# Side-chain swaps in a nanobody against a Pseudomonas mannose-6-phosphate isomerase

The target was a cupin-superfamily mannose-6-phosphate isomerase from Pseudomonas.

Target sequence: MPGRVHTHDKHVDSRILLGTLTNLQYAVSEVETGAWPLYEAHYHGDRYLKQTTNLLRKTSTRVDLSAGEPARMLAGDSYRIERHTFHEAVPLPGLTTCTLVCMHSPAPGSIKVVGVDGYPDVLSFERSEHPGHLFLRHI

Starting nanobody, numbered sequentially rather than by an antibody scheme: QVQLQESGGGLVQAGGSLRLSCKASGISFSYARTTWYRQAPGKERELVALILPPNTTTTVDSVKGRFTISRDNVQNTVYLEMNNLKPEDTAVYYCNALDWFSDEDYWGQGTQVTVSS

The two are predicted to dock like this:
């Protein structure tokens, strides 16, 4: 998914299995003169089909961000991202980081992404997959 | 080609001040998230402070009120102003830039900060 700072429509519980990351949570205010364009994620087709194409669509909303205190997470740590909270997870560069993620407690509302000026008004994106056996070699 | 160059490190007595600089070429800090990291001997690199355009900043709790990150878009330089330095601040300090548009990270070579008691 293009862009780093985003929301979820569910609570996200994460446990760090390997490596290190920093979780950054953001307070977001909608202001006409905001530095950042806001995008919404749109799903097309049947969610249970592997061939769905997802879109980010630029909205007319601009935002300013205020970053919270960075939270460093080590292997064995767990943390939650409340639904509709803007956040970014920053892995320690040069180190493989693996997390176990549980997403639950859905609520109405779109998934939002903080974009940047110069992004197209409509972006397509796909998820990346990695073979599970490569992952097991790190555990 | 993107290059980041840190400067301003050195030896300082506890309670003293230093100002680190990170000058960029090949990337504009107007379009990047810039982060200062530090790595003490025998420890993993840790995030210290970050700045987002236009002027969103945050610092970790251990340096809150002592360290300030800022950006000069004309000089294409990010600063870390460090006041009331403590021996525990001794580390190599690294500048990191994430190009928000391309999603690519760049690193400087680091600058040593040593705080004597």
């Amino acid at each position: 998914m293009p862009g780093r700072v985003h929301t979820h429509d569910k609570h996200v519980d994460s446990r760090i299995l390997l490596g290190t990351l920093t979780n950054l949570q953001y307070a977001v205010s909608e202001v006409e003169t905001g530095a950042w364009p806001l995008y919404e994620a749109h799903y097309h087709g049947d969610r249970y089909l592997k061939q769905t194409t997802n879109l980010l669509r630029k909205t007319s909303t601009r935002v300013d961000l205020s970053a919270g205190e960075p939270a460093r997470m080590l292997a064995g740590d767990s943390y939650r991202i409340e639904r509709h909270t803007f956040h970014e997870a920053v892995p320690l560069p040069g180190l493989t980081t693996c997390t176990l993620v549980c997403m639950h407690s859905p609520a109405p509302g779109s998934i939002k992404v903080v974009g940047v000026d110069g992004y197209p008004d409509v972006l397509s994106f796909e998820r990346s997959e990695h073979p599970g056996h490569l992952f097991l070699r790190h555990i | 080609q993107v290059q980041l160059q840190e400067s301003g490190g050195g030896l300082v007595q506890a309670g003293g001040s230093l100002r680190l600089s990170c000058k960029a070429s090949g990337i504009s800090f107007s379009y990047a998230r810039t982060t200062w990291y530090r790595q003490a001997p025998g420890k993993e690199r840790e995030l210290v402070a970050l700045i987002l355009p236009p002027n969103t900043t945050t610092t970790v709790d251990s340096v809150k009120g002592r360290f300030t990150i800022s950006r000069d878009n004309v000089q294409n330089t990010v600063y870390l102003e460090m006041n009331n330095l403590k021996p525990e601040d001794t580390a190599v300090y690294y500048c990191n830039a994430l190009d928000w548009f391309s999603d690519e990270d760049y690193w400087g070579q680091g600058t040593q900060v040593t705080v004597s008691s």

All structures and binding outcomes here were estimated by computation, and none was measured.

## D103S

Asp103, in the binder's CDR3, formed a salt bridge with target Arg4. Judged against the starting parent sequence, D103S made essentially no difference to predicted binding and was not kept.

Serine still rested against Arg4, and binder Trp100 gained a backbone hydrogen bond to that residue. Such adjustments may have offset the lost charge pair.

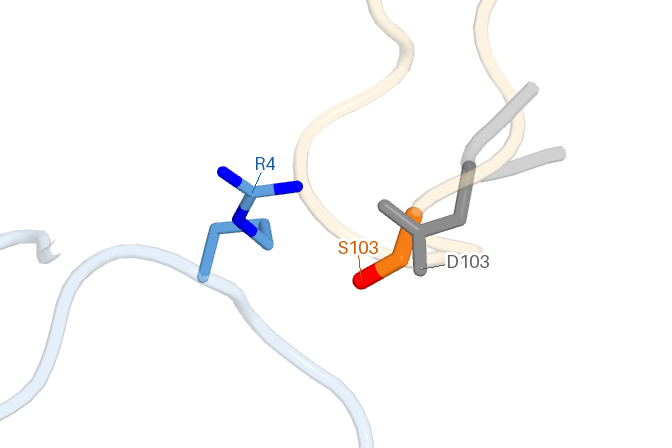
D103S beside target Arg4, with the old side chain gray, the new one orange and the target blue. Dashes in these pictures mark polar contacts in a single prediction; only those that persist from model to model count as bonds in the text.

## T58V

Thr58 in CDR2 lay against target Ala67 and Pro70 and hydrogen-bonded to the backbone of Gly68. Binding was computed to be weaker for T58V.

Valine, similar in shape but without a hydroxyl, touched target Leu24 and Pro70. The Gly68 bond disappeared, as did one from binder Thr56 to target Leu65, and the new contacts apparently did not compensate.

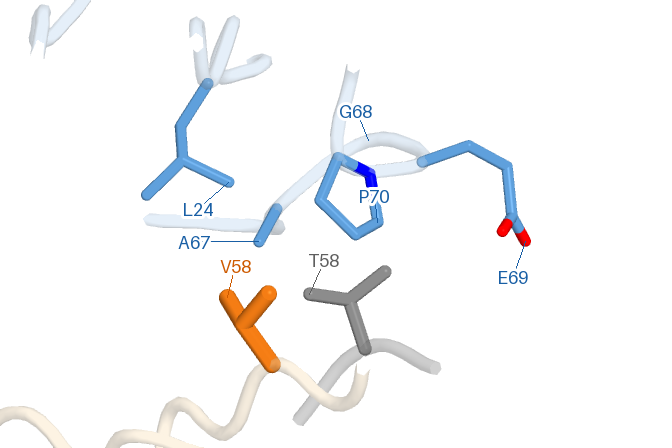
T58V with target Leu24, Ala67, Gly68 and Pro70.

## L52T

Leu52 in CDR2 nestled against target Tyr26 and Trp36. Introducing L52T was predicted to lower binding sharply.

The mutant could not be placed reliably on the target, so its contacts were unknown. A shorter, more polar side chain probably covered the two aromatic rings poorly.

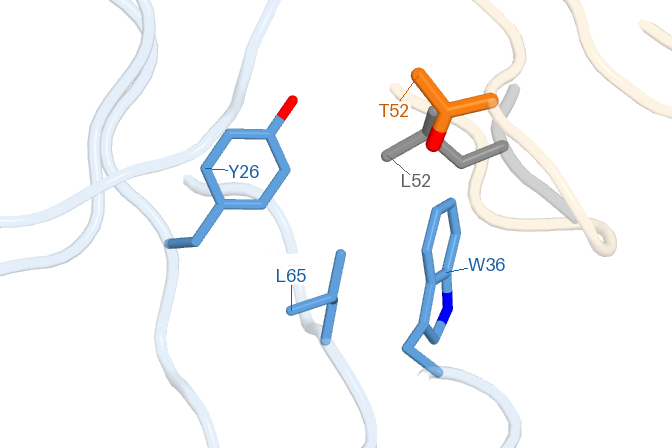
L52T with target Tyr26, Trp36 and Leu65.

## T58L

This swap put leucine in place of binder Thr58, which met target Ala67, Gly68 and Pro70. The predicted verdict was an equivalent binder, and the parent sequence stood.

The nanobody shifted, bringing Leu58 against target Thr22 and Pro70. Binder Arg33 lost its salt bridge to target Glu88, while binder Tyr31 reached target Trp36 and Val116. The tie may have reflected this trade more than any tolerance for leucine.

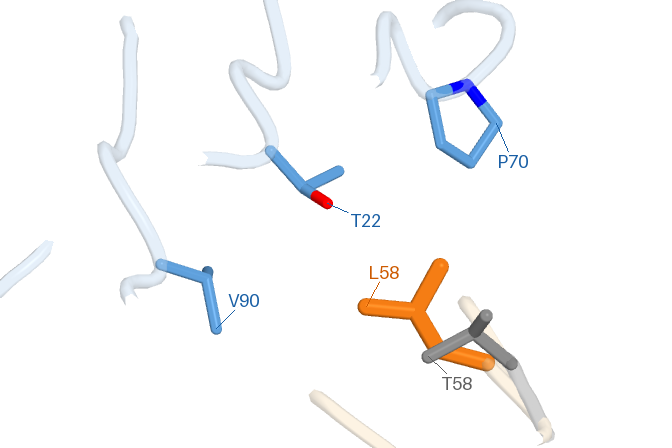
T58L with target Thr22, Pro70 and Val90, the old binder laid onto the new pose.

## D105Y

Asp105 in CDR3 only grazed target Arg4 and Pro93. Compared with the parent sequence, D105Y improved predicted binding and was carried forward.

Tyrosine hydrogen-bonded to Arg4 and lay against Pro93. Aromatic rings pair well with proline, so the longer side chain plausibly made use of an underused surface. Elsewhere, binder Arg33 and Arg45 gained contacts with target Val90 and Leu92, respectively, while binder Pro53 loosened from target Trp36.

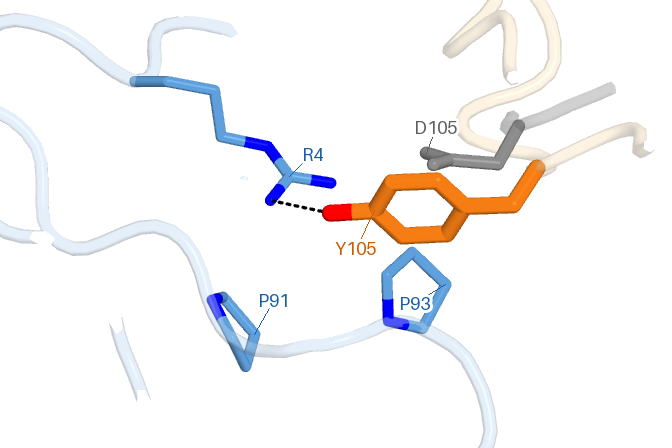
D105Y with target Arg4, Pro91 and Pro93.

## T58L on the D105Y background

In the new parent sequence, Thr58 still touched target Ala67 and Pro70 and bonded to Gly68. Here, much weaker binding was computed for T58L.

Leucine contacted target Leu24, Ala67 and Pro70 but could not supply the hydrogen bond. Binder Tyr37 and Leu47 also lost contacts, suggesting that the extra bulk disturbed the framework's seating. A swap that was neutral in one background had proved costly in another.

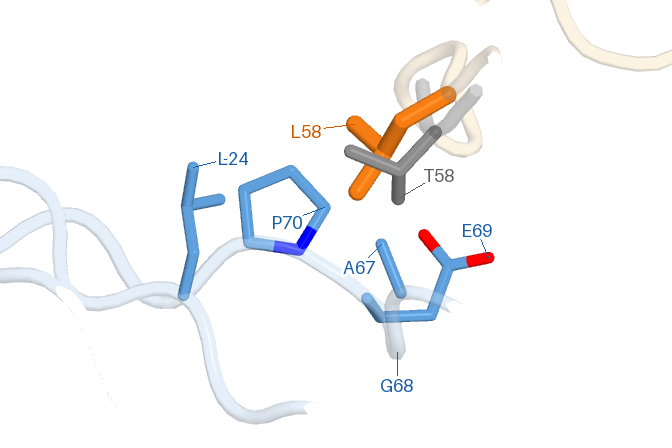
T58L with target Leu24, Ala67, Gly68 and Pro70.

## P53L

Pro53 in CDR2 now made only glancing contact with target Trp36. Introducing P53L lowered predicted binding.

Leu53 pressed against Trp36 and formed a backbone hydrogen bond to it, so the contacts did not explain the loss. Leucine's bulk may have strained the loop.

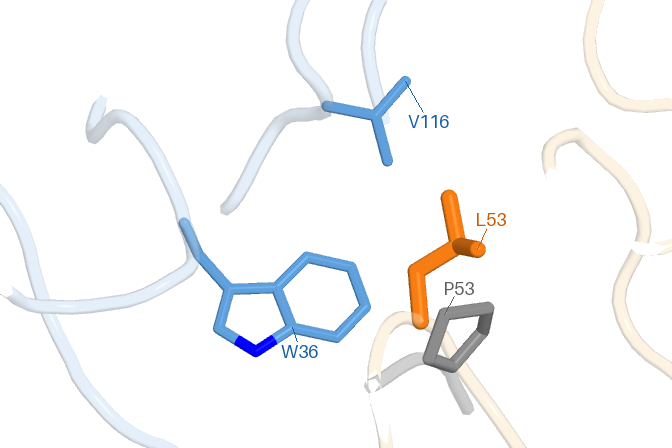
P53L with target Trp36 and Val116.

## L50Y

Leu50 in CDR2 lightly brushed target Leu24. The modelled verdict on L50Y was a severely impaired binder.

Tyrosine reached target Leu24 and Ala67 and hydrogen-bonded to Tyr26. These additions looked favorable, but fitting a large ring and its hydroxyl here may have cost more than they returned.

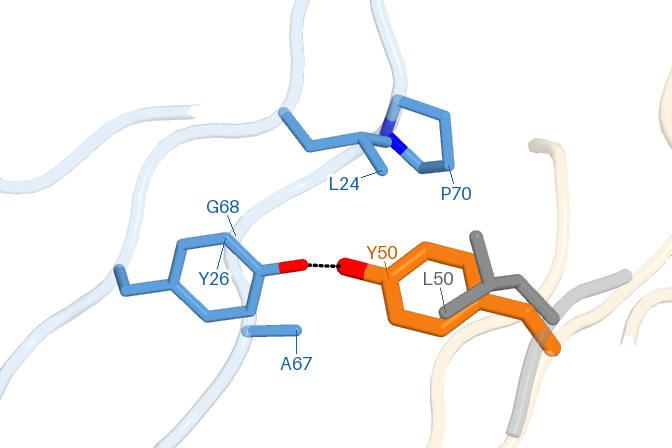
L50Y with target Leu24, Tyr26 and Ala67.

## L50E

Glutamate next replaced binder Leu50, at the edge of target Leu24. Relative to the parent sequence, L50E greatly diminished predicted binding.

No dependable binding arrangement emerged. A likely cause was the cost of stripping water from a charged group beside a nonpolar residue.

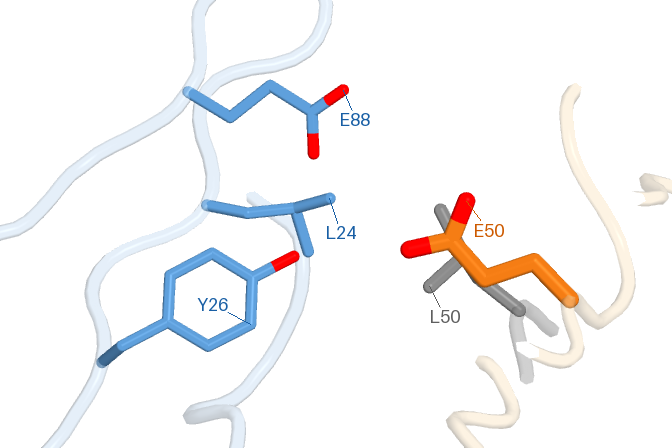
L50E with target Leu24, Tyr26 and Glu88.

## P53A

Binder Pro53, scarcely in contact with target Trp36, became alanine. Computed binding was essentially unaltered, and proline stayed.

Alanine kept the same faint contact. Taken with P53L, this suggested that small size mattered more here than proline's rigid ring.

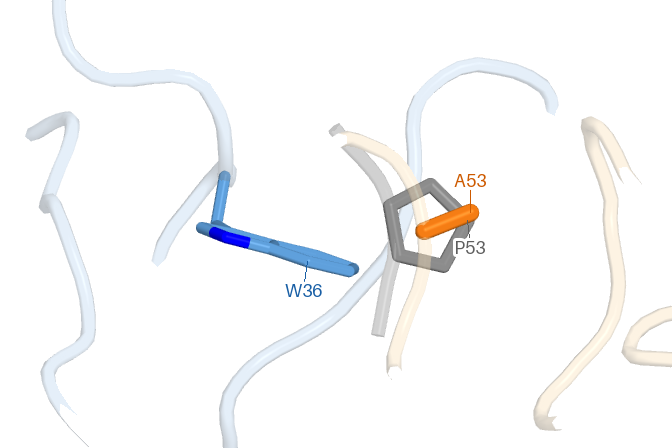
P53A beside target Trp36.

## L50F

This mutant exchanged binder Leu50, just within reach of target Leu24, for phenylalanine. The swap was predicted to reduce binding.

The ring made fuller contact with Leu24, to no benefit. Both aromatics had now fared worse than leucine, which pointed to a limit on size or shape, with tyrosine's hydroxyl perhaps adding a penalty.

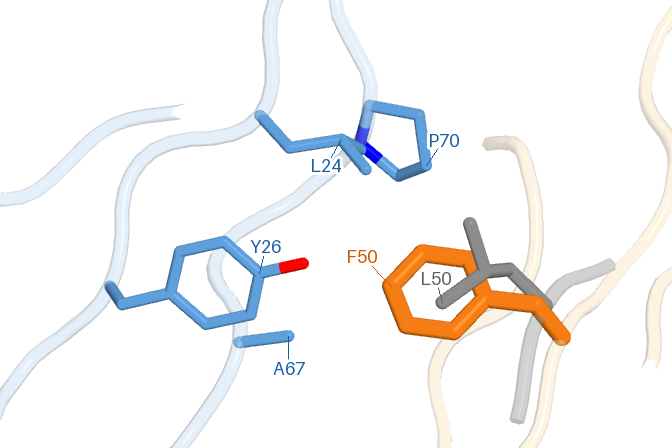
L50F with target Leu24, Tyr26, Ala67 and Pro70.

## T56V

Thr56 in CDR2 hydrogen-bonded to the backbone of target Leu65 and lay along Leu65, Ser66 and Ala67. T56V was rated an improved binder in the predictions and joined D105Y in the parent sequence.

Valine gave up the bond, kept contact with Leu65 and Ala67, and reached target Trp36, although binder Leu52 and Trp100 lost touch with that ring. These largely nonpolar surroundings probably suited a methyl better than a hydroxyl, the reverse of position 58.

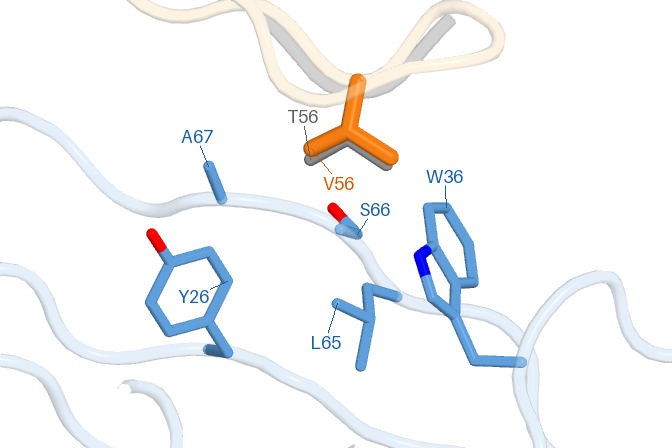
T56V with target Trp36, Leu65, Ser66 and Ala67.

## L98Y

Leu98 in CDR3 leaned on target Arg4. Judged against the parent sequence, L98Y brought no clear change in predicted binding and was set aside.

Tyrosine kept that contact and added a hydrogen bond to Arg4. The bond may merely have replaced one with water.

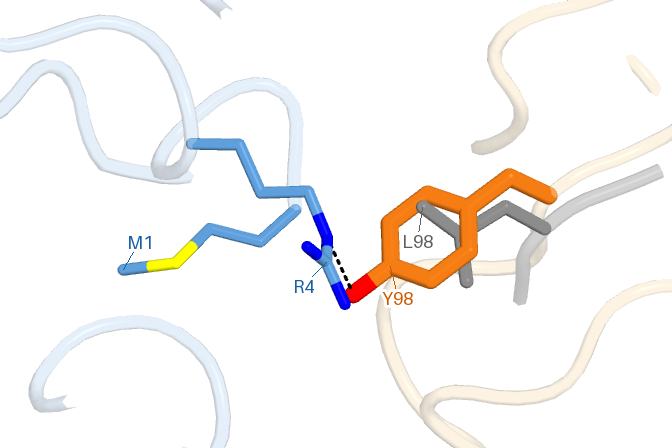
L98Y with target Met1 and Arg4.

## D103Y

Binder Asp103, still salt-bridged to target Arg4, became tyrosine. The computation gave weaker binding for D103Y.

The ring instead lay against target Met1 and hydrogen-bonded to its backbone. Because serine had been tolerated in an earlier parent sequence, the lost bridge alone seemed an incomplete explanation, and bulk may have contributed.

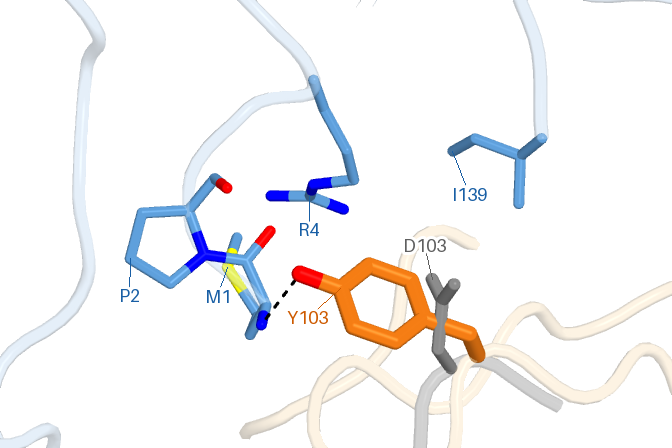
D103Y with target Met1, Pro2, Arg4 and Ile139.

## T58W

Tryptophan replaced binder Thr58, which sat against target Ala67 and Pro70 and bonded to Gly68. Introducing T58W lowered modelled binding steeply.

The mutant had no trustworthy placement on the target. The large ring probably could not fit where threonine had approached the target's backbone so closely.

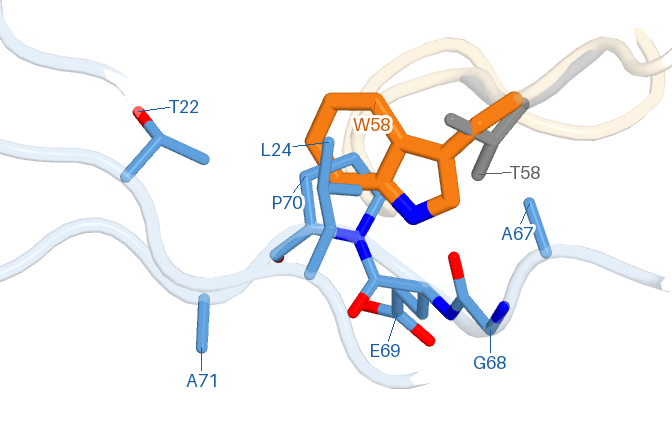
T58W laid onto the earlier design's pose, with target Thr22, Leu24 and Ala67 through Ala71.

## S28D

Ser28 in CDR1 had no lasting contact with the target. The predicted verdict on S28D was an equivalent binder, so serine remained.

Aspartate found no steady partner either, and its charge presumably stayed in solvent.

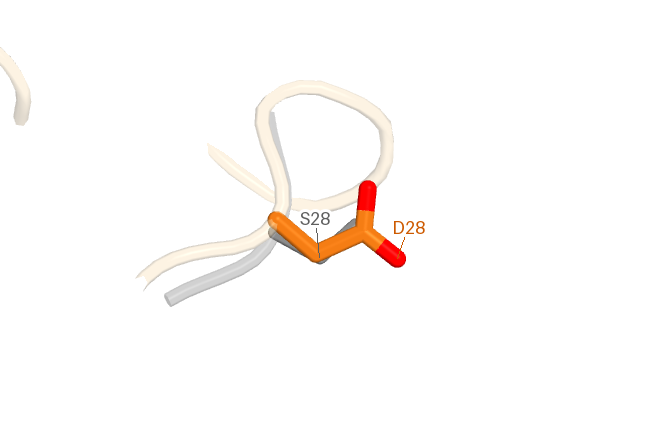
S28D, with no target residue near enough to draw.

## P54K

Pro54 in CDR2 rested on target Ala35 and Trp36. Against the parent sequence, P54K conferred better predicted binding and was kept.

Lysine touched the same residues without forming a salt bridge. Binder Leu52 and Pro53 regained contact with target Trp36, and binder Tyr31 met target Val116. Removing one of two consecutive prolines may have let the loop settle around the tryptophan.

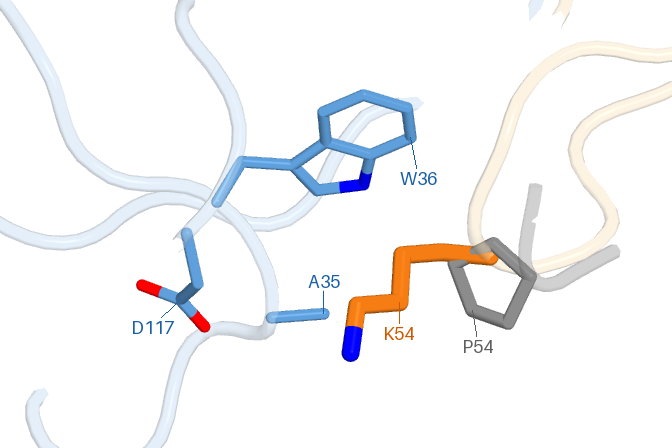
P54K with target Ala35, Trp36 and Asp117.

## T57S

Thr57 in CDR2 only skimmed target Ala67. Binding was computed to be about the same for T57S, which was not adopted.

Serine made the same marginal contact, suggesting that threonine's methyl contributed little.

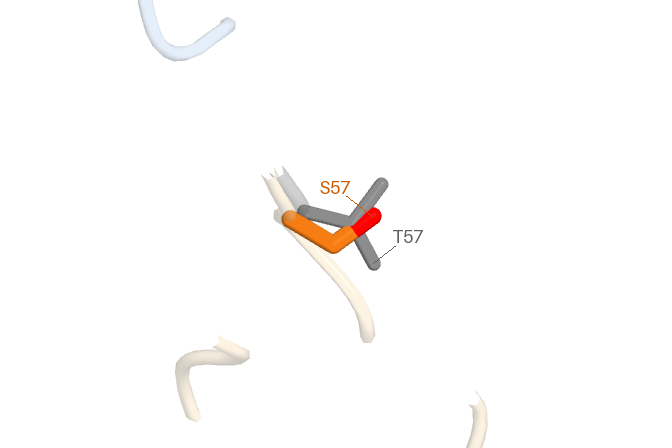
T57S, with no target residue close enough to show.

## The final design: P54K+T56V+D105Y

The best design carried P54K+T56V+D105Y. It was predicted to bind far better than the starting nanobody, with a confidently modelled interface.

Final sequence: QVQLQESGGGLVQAGGSLRLSCKASGISFSYARTTWYRQAPGKERELVALILPKNVTTTVDSVKGRFTISRDNVQNTVYLEMNNLKPEDTAVYYCNALDWFSDEYYWGQGTQVTVSS

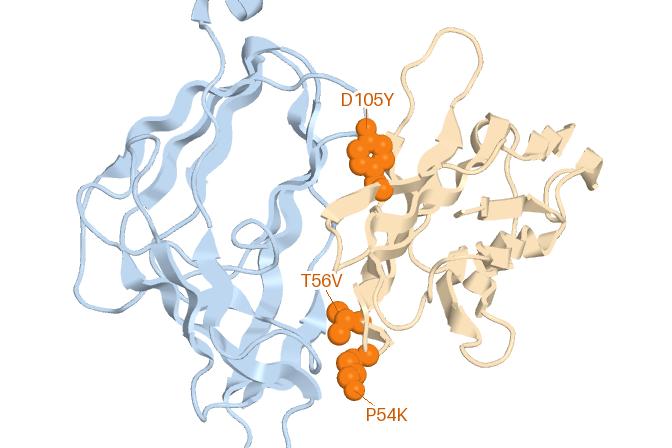
The final complex, with the target pale blue, the binder pale orange and the side chains of P54K+T56V+D105Y as orange spheres.

## What this target wants from a binder

The predictions favored a CDR2 fitted closely to target Tyr26, Trp36 and Leu65 through Pro70. That meant leucine at binder positions 50 and 52, a small residue at 53, lysine over proline at 54 and valine at 56. Position 58 favored threonine, whose hydroxyl reached the backbone of target Gly68.

In CDR3, they favored tyrosine at 105, which in the final model lay on target Pro93 and hydrogen-bonded to the backbone of Gly94 rather than to Arg4. Binder Leu98 and Asp103 held target Arg4, though tyrosine and serine, respectively, were tolerated.

Other contacts went untested. Binder Trp100 and Phe101 covered the target loop around Tyr119, and binder Tyr37 and Trp107 met target Leu92 and Pro93. Binder Arg33, Glu46 and Lys64 paired with target Glu88, Arg72 and Glu69, respectively.

The predictions disfavored aromatics or glutamate at binder position 50, threonine at 52, added bulk at 53 or 103, and nonpolar replacements at 58. Extra contacts alone were a poor guide, since several mutants gained them while losing predicted binding.